A nanobody against a 4-oxalocrotonate tautomerase-like protein

A glutamate sits on one of the target's helices, its charge right beside a patch of alanines and leucines. It marks the site where a 123-residue nanobody is modelled against a 4-oxalocrotonate tautomerase-like domain-containing protein from Pseudomonadota. Every structure and binding effect here is computed rather than measured.

The target: MPMITLNLSRPLDPDTRRAVVRAVTDLTAEVLGKKRELTALAVGHVEHWSVGAEPAGEALTAFHLEVRVTAGTNTKPEKANYIAAVWQALDELVGPLHPASYIVVTDLPADSWGYAGETQEVRHVRSRMVV

The starting nanobody: EVQLVESGGGLVQPGGSLRLSCAASGFTSFKFSSIGWVRRAPGKGEELVARIIIYIGITYYADSVKGRFTISADISKNTAYLQMNSLRVEDTAVYYCARGGGFSFRRGANSIWGQGTLVTVSS

Computed backbone of the complex, before any changes:
Amino acid sequence: MPMITLNLSRPLDPDTRRAVVRAVTDLTAEVLGKKRELTALAVGHVEHWSVGAEPAGEALTAFHLEVRVTAGTNTKPEKANYIAAVWQALDELVGPLHPASYIVVTDLPADSWGYAGETQEVRHVRSRMVV
Amino acid sequence: EVQLVESGGGLVQPGGSLRLSCAASGFTSFKFSSIGWVRRAPGKGEELVARIIIYIGITYYADSVKGRFTISADISKNTAYLQMNSLRVEDTAVYYCARGGGFSFRRGANSIWGQGTLVTVSS
Repeated sequence: MPMITLNLSRPLDPDTRRAVVRAVTDLTAEVLGKKRELTALAVGHVEHWSVGAEPAGEALTAFHLEVRVTAGTNTKPEKANYIAAVWQALDELVGPLHPASYIVVTDLPADSWGYAGETQEVRHVRSRMVV
Repeated sequence: EVQLVESGGGLVQPGGSLRLSCAASGFTSFKFSSIGWVRRAPGKGEELVARIIIYIGITYYADSVKGRFTISADISKNTAYLQMNSLRVEDTAVYYCARGGGFSFRRGANSIWGQGTLVTVSS
């Protein structure tokens, strides 16, 4: 059920993009325990990238990855392991990486986001109702 | 230390076969690597012969070897292979195994290269 946004400073060829999508989706399932079939991932290219107010992202691949999850569904160790594992995968797939690239795990209140037109809170309450 | 070591080169007659191996050591995430075989024939530049994006199993071949060569990888052994069939005199070269520096198999940058293995195809 997570929503993931990945932006990179360089465009990806289609095969590399498929490998990135597979790797990030698999790590989100394996490390954060999220359902693969409900993991959404948007991959973009950002043409103008700066670090320290200087142009960046040509010689080294800069990126920003944000994964949005419901608060309380992941522990601190899971988040730390995810950040490390995704970094290693991206370094091999699209590296060398710019060291000022960010992986963000965003905890959202269950009543403040959702998919298919319903909040995560409503889905949680429904799943606990027997009748 | 990250290393690639090639093996399996040698002398073979036209029409014969060889299997090259590329053993990787010191890699933390070999399964995410892109591995390529590059050859240098006498008096010629480097040619990317084949590559594999290991994690999704996608392969690429130069037109000169398509249908005759097969690249593969065994993640459990941290090893990539080049099966070379129907060898021709024109395939005579030093064959290098390389891990690409992200988007390319060029020397320098973050690419990693083995020392090469000689393949000689002659009668």

Numbering runs sequentially along each chain, with no antibody scheme. In the binder's CDR1, Phe32 lies on the nonpolar patch and Ser33 hydrogen-bonds to that glutamate, target Glu92. CDR2 follows the helix from target Asp15 to Asp26, while CDR3 contributes Arg99, Phe103 and Asn110. Each variant is built on the running best, initially this design.

Mutating phenylalanine 103 to serine is predicted to boost binding. The ring rests against target Arg10, Leu12 and Val94, whereas serine only grazes target Asp13, and binder Arg51 gains a salt bridge to target Asp15. Shedding bulk may let the binder settle more comfortably. Ser103 is carried forward.

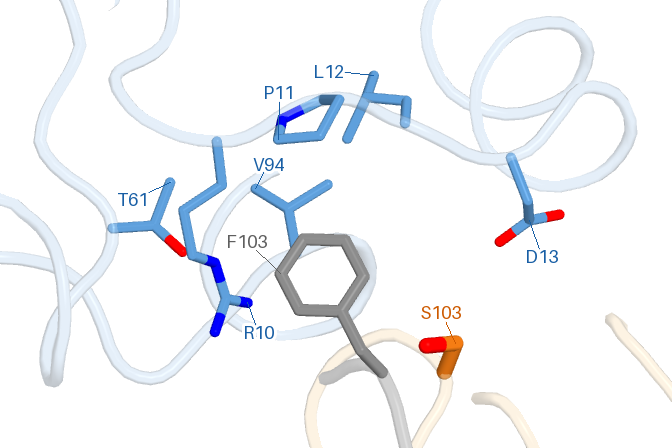
Phenylalanine 103 (gray) to serine (orange), with target residues including Arg10, Leu12, Asp13 and Val94 in blue. Each close-up shows one of several predicted models, with close polar atoms joined by dashes; the text goes by what most predictions agree on, which may be fewer bonds.

Against the running best, arginine 99 to tyrosine is computed to be far worse. Arginine forms a salt bridge with target Glu92, and with tyrosine the binder has no reliable placement. A neutral ring probably cannot replace that charge pairing.

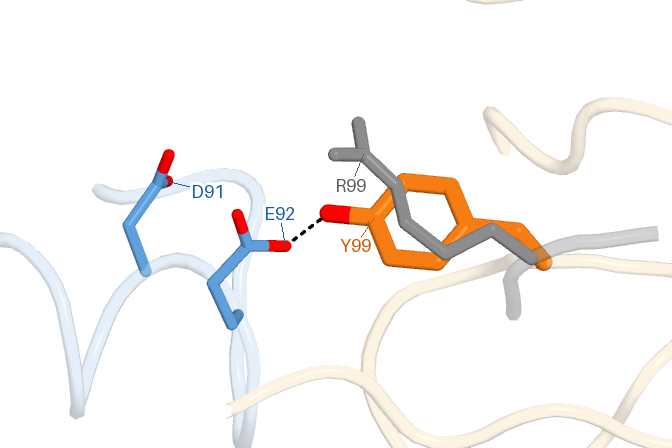
Arginine 99 to tyrosine, beside target Asp91 and Glu92.

With phenylalanine 32 changed to threonine, predicted affinity falls sharply. The ring covers target Ala23, Ala89, Glu92 and Leu93, bridging two helices. Threonine gives no convincing complex, likely because it is too short to span them.

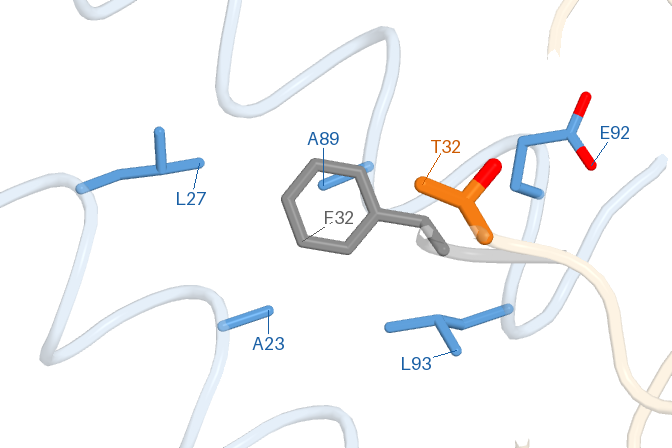
Phenylalanine 32 to threonine, among target Ala23, Leu27, Ala89, Glu92 and Leu93.

Take serine 103 to lysine, which hurts modelled binding. Where serine hardly reaches target Asp13, lysine forms a salt bridge with it and touches target Thr16, but binder Arg51 loses its bridge to target Asp15. That bridge is also absent with phenylalanine, suggesting that large side chains here interfere with it.

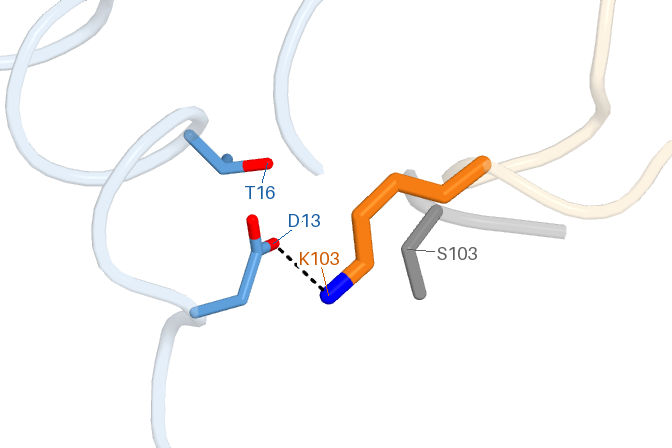
Serine 103 to lysine, near target Asp13 and Thr16.

The isoleucine 58 to asparagine variant and the running best are expected to bind about equally. Both CDR2 side chains lean on target Asp15, so that contact apparently need not be hydrophobic. Isoleucine stays.

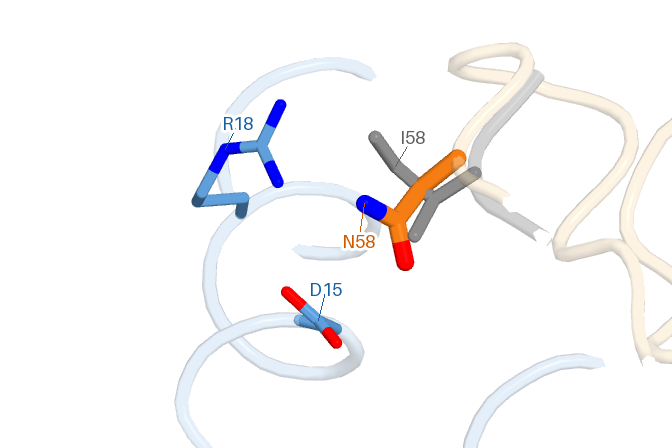
Isoleucine 58 to asparagine, with target Asp15 and Arg18.

Phenylalanine 32 to asparagine underperforms the running best by a wide predicted margin. Without the ring between target Ala23 and Leu93, no dependable binding mode emerges. A polar amide is presumably a poor partner for this largely nonpolar patch.

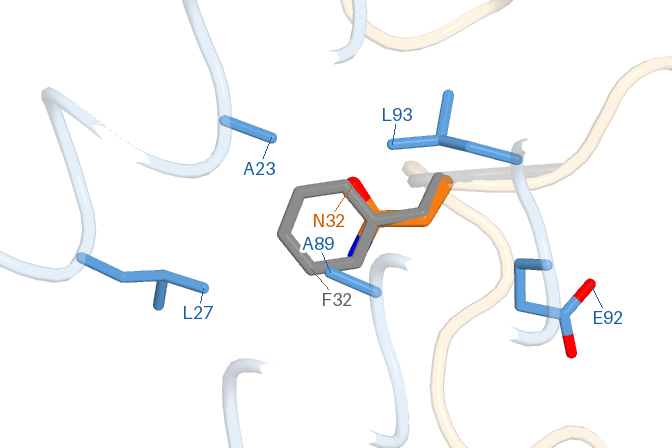
Phenylalanine 32 to asparagine, overlaid on the earlier design's pose near target Ala23, Ala89 and Leu93.

In the calculations, isoleucine 56 to aspartate appears to compromise binding severely. This CDR2 isoleucine nestles against target Arg18, Ala19 and Arg22, while the variant cannot be placed with confidence. The arginines might seem to invite an acid, but their aliphatic stems and the alanine probably offer a greasy surface instead.

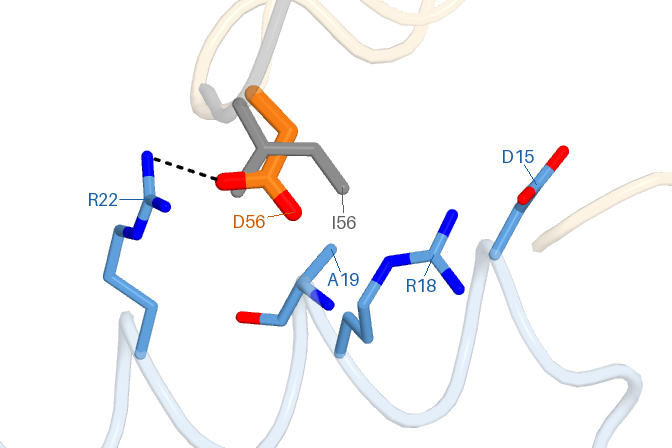
Isoleucine 56 to aspartate, facing target Asp15, Arg18, Ala19 and Arg22.

Compared with the running best, serine 33 to tyrosine is predicted to be much worse. Serine hydrogen-bonds to target Glu92, and tyrosine leaves the binder's position uncertain. There may simply be no room for a ring.

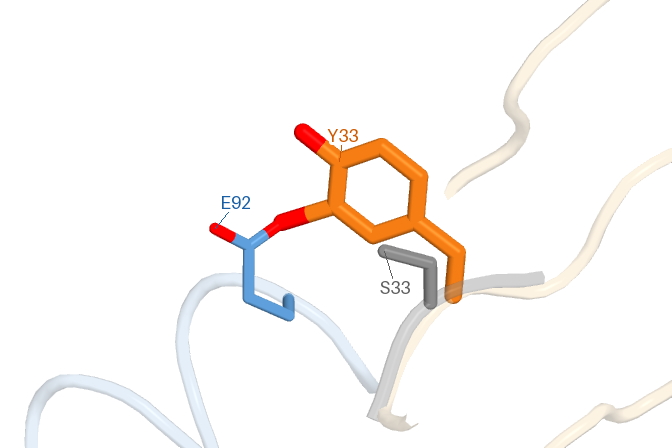
Serine 33 to tyrosine, beside target Glu92.

With serine 33 changed to glycine, computed affinity drops steeply. The hydroxyl that meets target Glu92 is gone, and no clear complex forms. Either the lost bond or a floppier CDR1 could be responsible, and this variant cannot separate them.

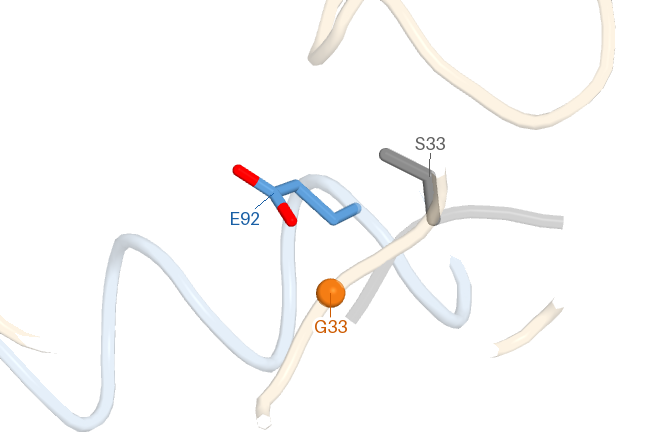
Serine 33 to glycine, beside target Glu92.

Consider phenylalanine 32 to proline, which badly hurts predicted binding. The ring's contacts across both target helices give way to an unresolved interface. Proline may distort the loop, but as with threonine and asparagine, losing the large hydrophobic group seems explanation enough.

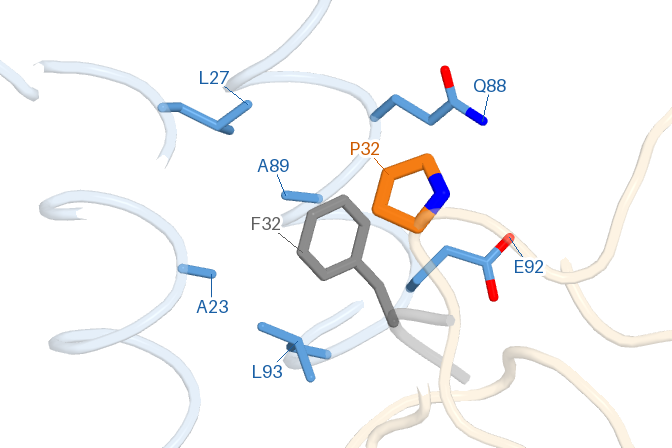
Phenylalanine 32 to proline, near target Ala23, Ala89, Glu92 and Leu93.

The serine 34 to isoleucine variant is expected to bind far more tightly than the running best. This CDR1 serine makes no lasting target contact, whereas isoleucine reaches target Leu93, plausibly extending the hydrophobic cluster around binder Phe32. Binder Ser103 also gains a hydrogen bond to target Thr16. Ile34 is carried forward.

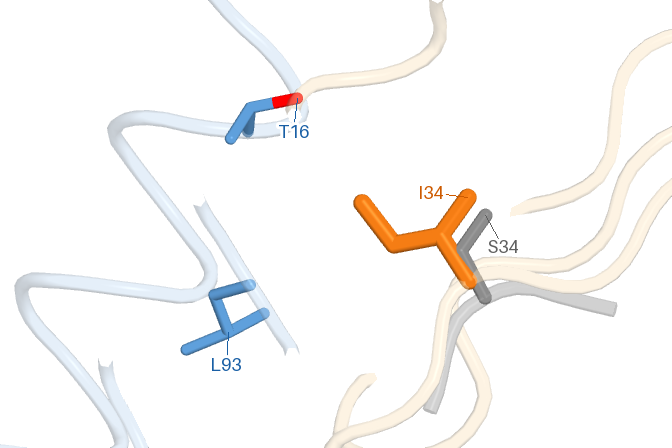
Serine 34 to isoleucine, with target Thr16 and Leu93.

On this background, serine 33 to tyrosine falls far short of the running best in the predictions. The hydrogen bond to target Glu92 again gives way to an ill-defined complex, so the neighbouring isoleucine does not seem to make bulk acceptable.

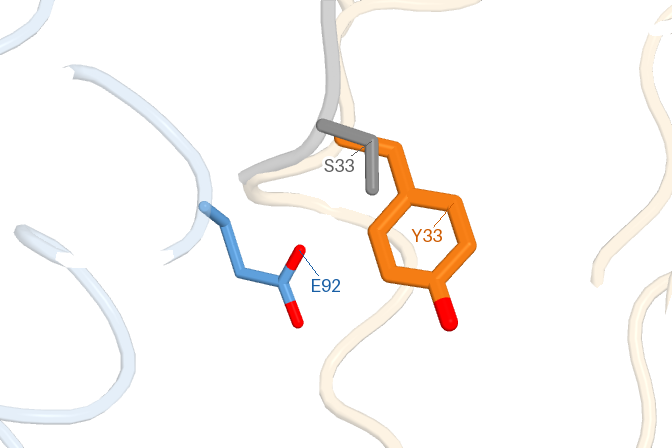
Serine 33 to tyrosine, next to target Glu92.

Tyrosine 55 to methionine appears to weaken modelled binding greatly. This CDR2 tyrosine lies along target Arg22, Ala23 and Asp26 and hydrogen-bonds to the aspartate. Methionine yields no trustworthy arrangement, perhaps because it supplies neither the flat ring nor the hydroxyl.

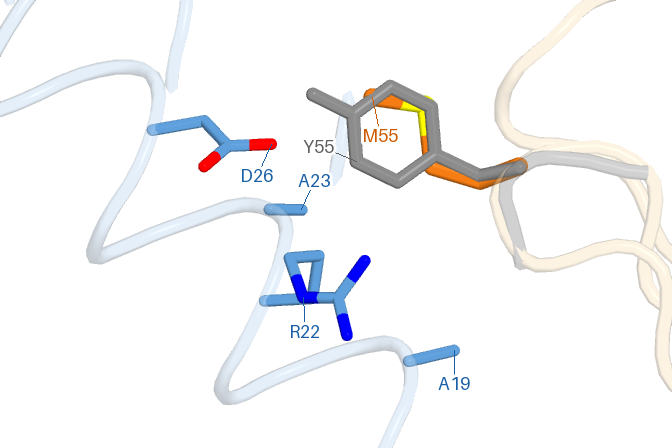
Tyrosine 55 to methionine, overlaid on the earlier design's pose near target Arg22, Ala23 and Asp26.

Set against the running best, isoleucine 56 to phenylalanine is computed to be far worse. Isoleucine fits against target Arg18, Ala19 and Arg22, but with the ring the binder finds no settled position. Taken with the aspartate variant, this suggests that shape matters as well as hydrophobicity.

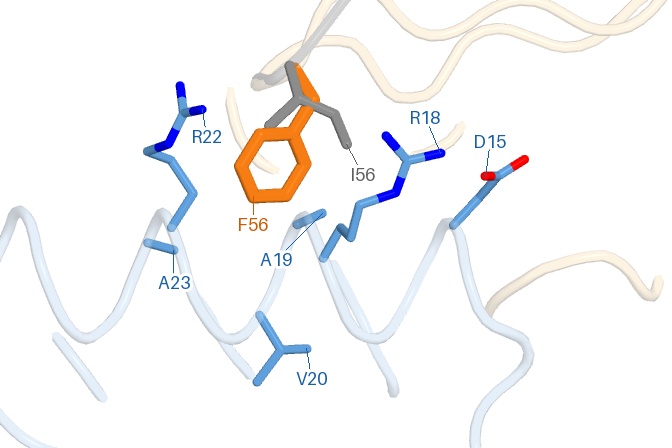
Isoleucine 56 to phenylalanine, overlaid on the earlier design's pose near target Arg18, Ala19 and Arg22.

With isoleucine 58 changed to serine, predicted affinity rises. Serine keeps the contact with target Asp15 and adds a hydrogen bond, while binder Arg99 gains packing against target Glu92. Asparagine makes no such bond, so a well-placed hydroxyl probably counts for more than polarity alone. Ser58 is carried forward.

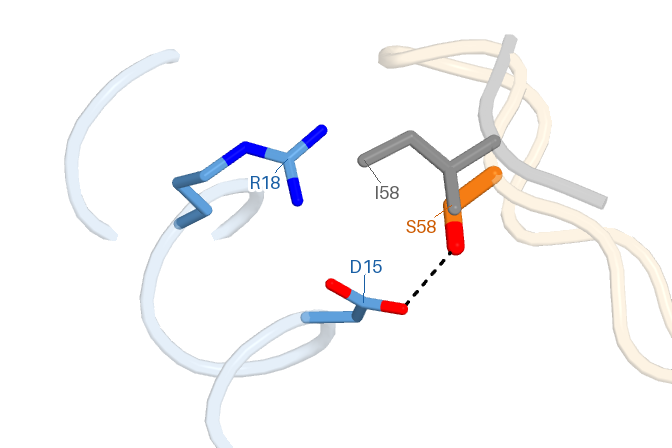
Isoleucine 58 to serine, with target Asp15 and Arg18.

Now take serine 33 to alanine, which leaves computed binding about unchanged. Alanine merely brushes target Glu92 and cannot make serine's hydrogen bond. Binder Phe27 picks up packing on that glutamate as binder Arg99 loses it. The bond thus looks dispensable, at least on this background, pointing toward flexibility as glycine's problem. Serine stays.

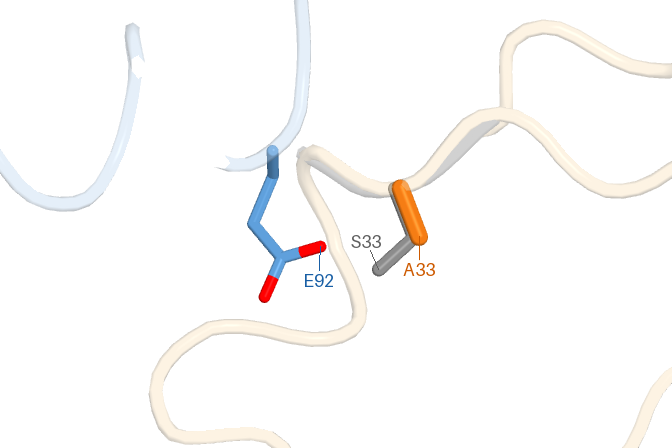
Serine 33 to alanine, beside target Glu92.

The tyrosine 55 to phenylalanine variant is predicted to bind far more weakly than the running best. The ring still meets target Arg22 and Ala23, but both the packing and the hydrogen bond with target Asp26 disappear. Since only the hydroxyl is removed, its bond to the aspartate is very likely important.

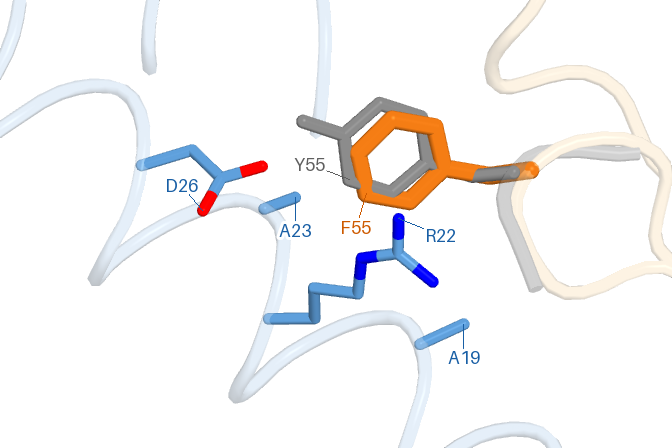
Tyrosine 55 to phenylalanine, along target Ala19, Arg22, Ala23 and Asp26.

The overall best design carries Ile34, Ser58 and Ser103. Its interface is confidently modelled, and it is predicted to bind far better than the start.

Its sequence: EVQLVESGGGLVQPGGSLRLSCAASGFTSFKFSIIGWVRRAPGKGEELVARIIIYIGSTYYADSVKGRFTISADISKNTAYLQMNSLRVEDTAVYYCARGGGSSFRRGANSIWGQGTLVTVSS

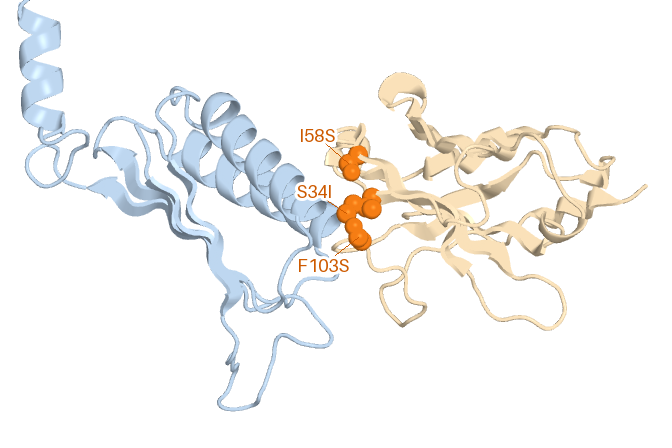
The whole complex, with the target pale blue, the binder pale orange and the side chains that differ from the start as orange spheres.

For this target, the predictions favor a binder that covers the nonpolar patch around target Ala23, Ala89 and Leu93 with phenylalanine at 32 and isoleucine at 34, and sets a compact aliphatic side chain at 56 against target Ala19. They also favor partners for the surrounding acids: binder Arg99 for target Glu92, the hydroxyl of binder Tyr55 for target Asp26, and binder Arg51 and Ser58 for target Asp15. Small residues do best at binder positions 33 (serine or alanine) and 103 (serine). The same predictions argue against giving up the ring at 32, the hydroxyl at 55 or the arginine at 99, and against an acid or aromatic at 56, glycine or tyrosine at 33, and bulk at 103, even when it adds contacts.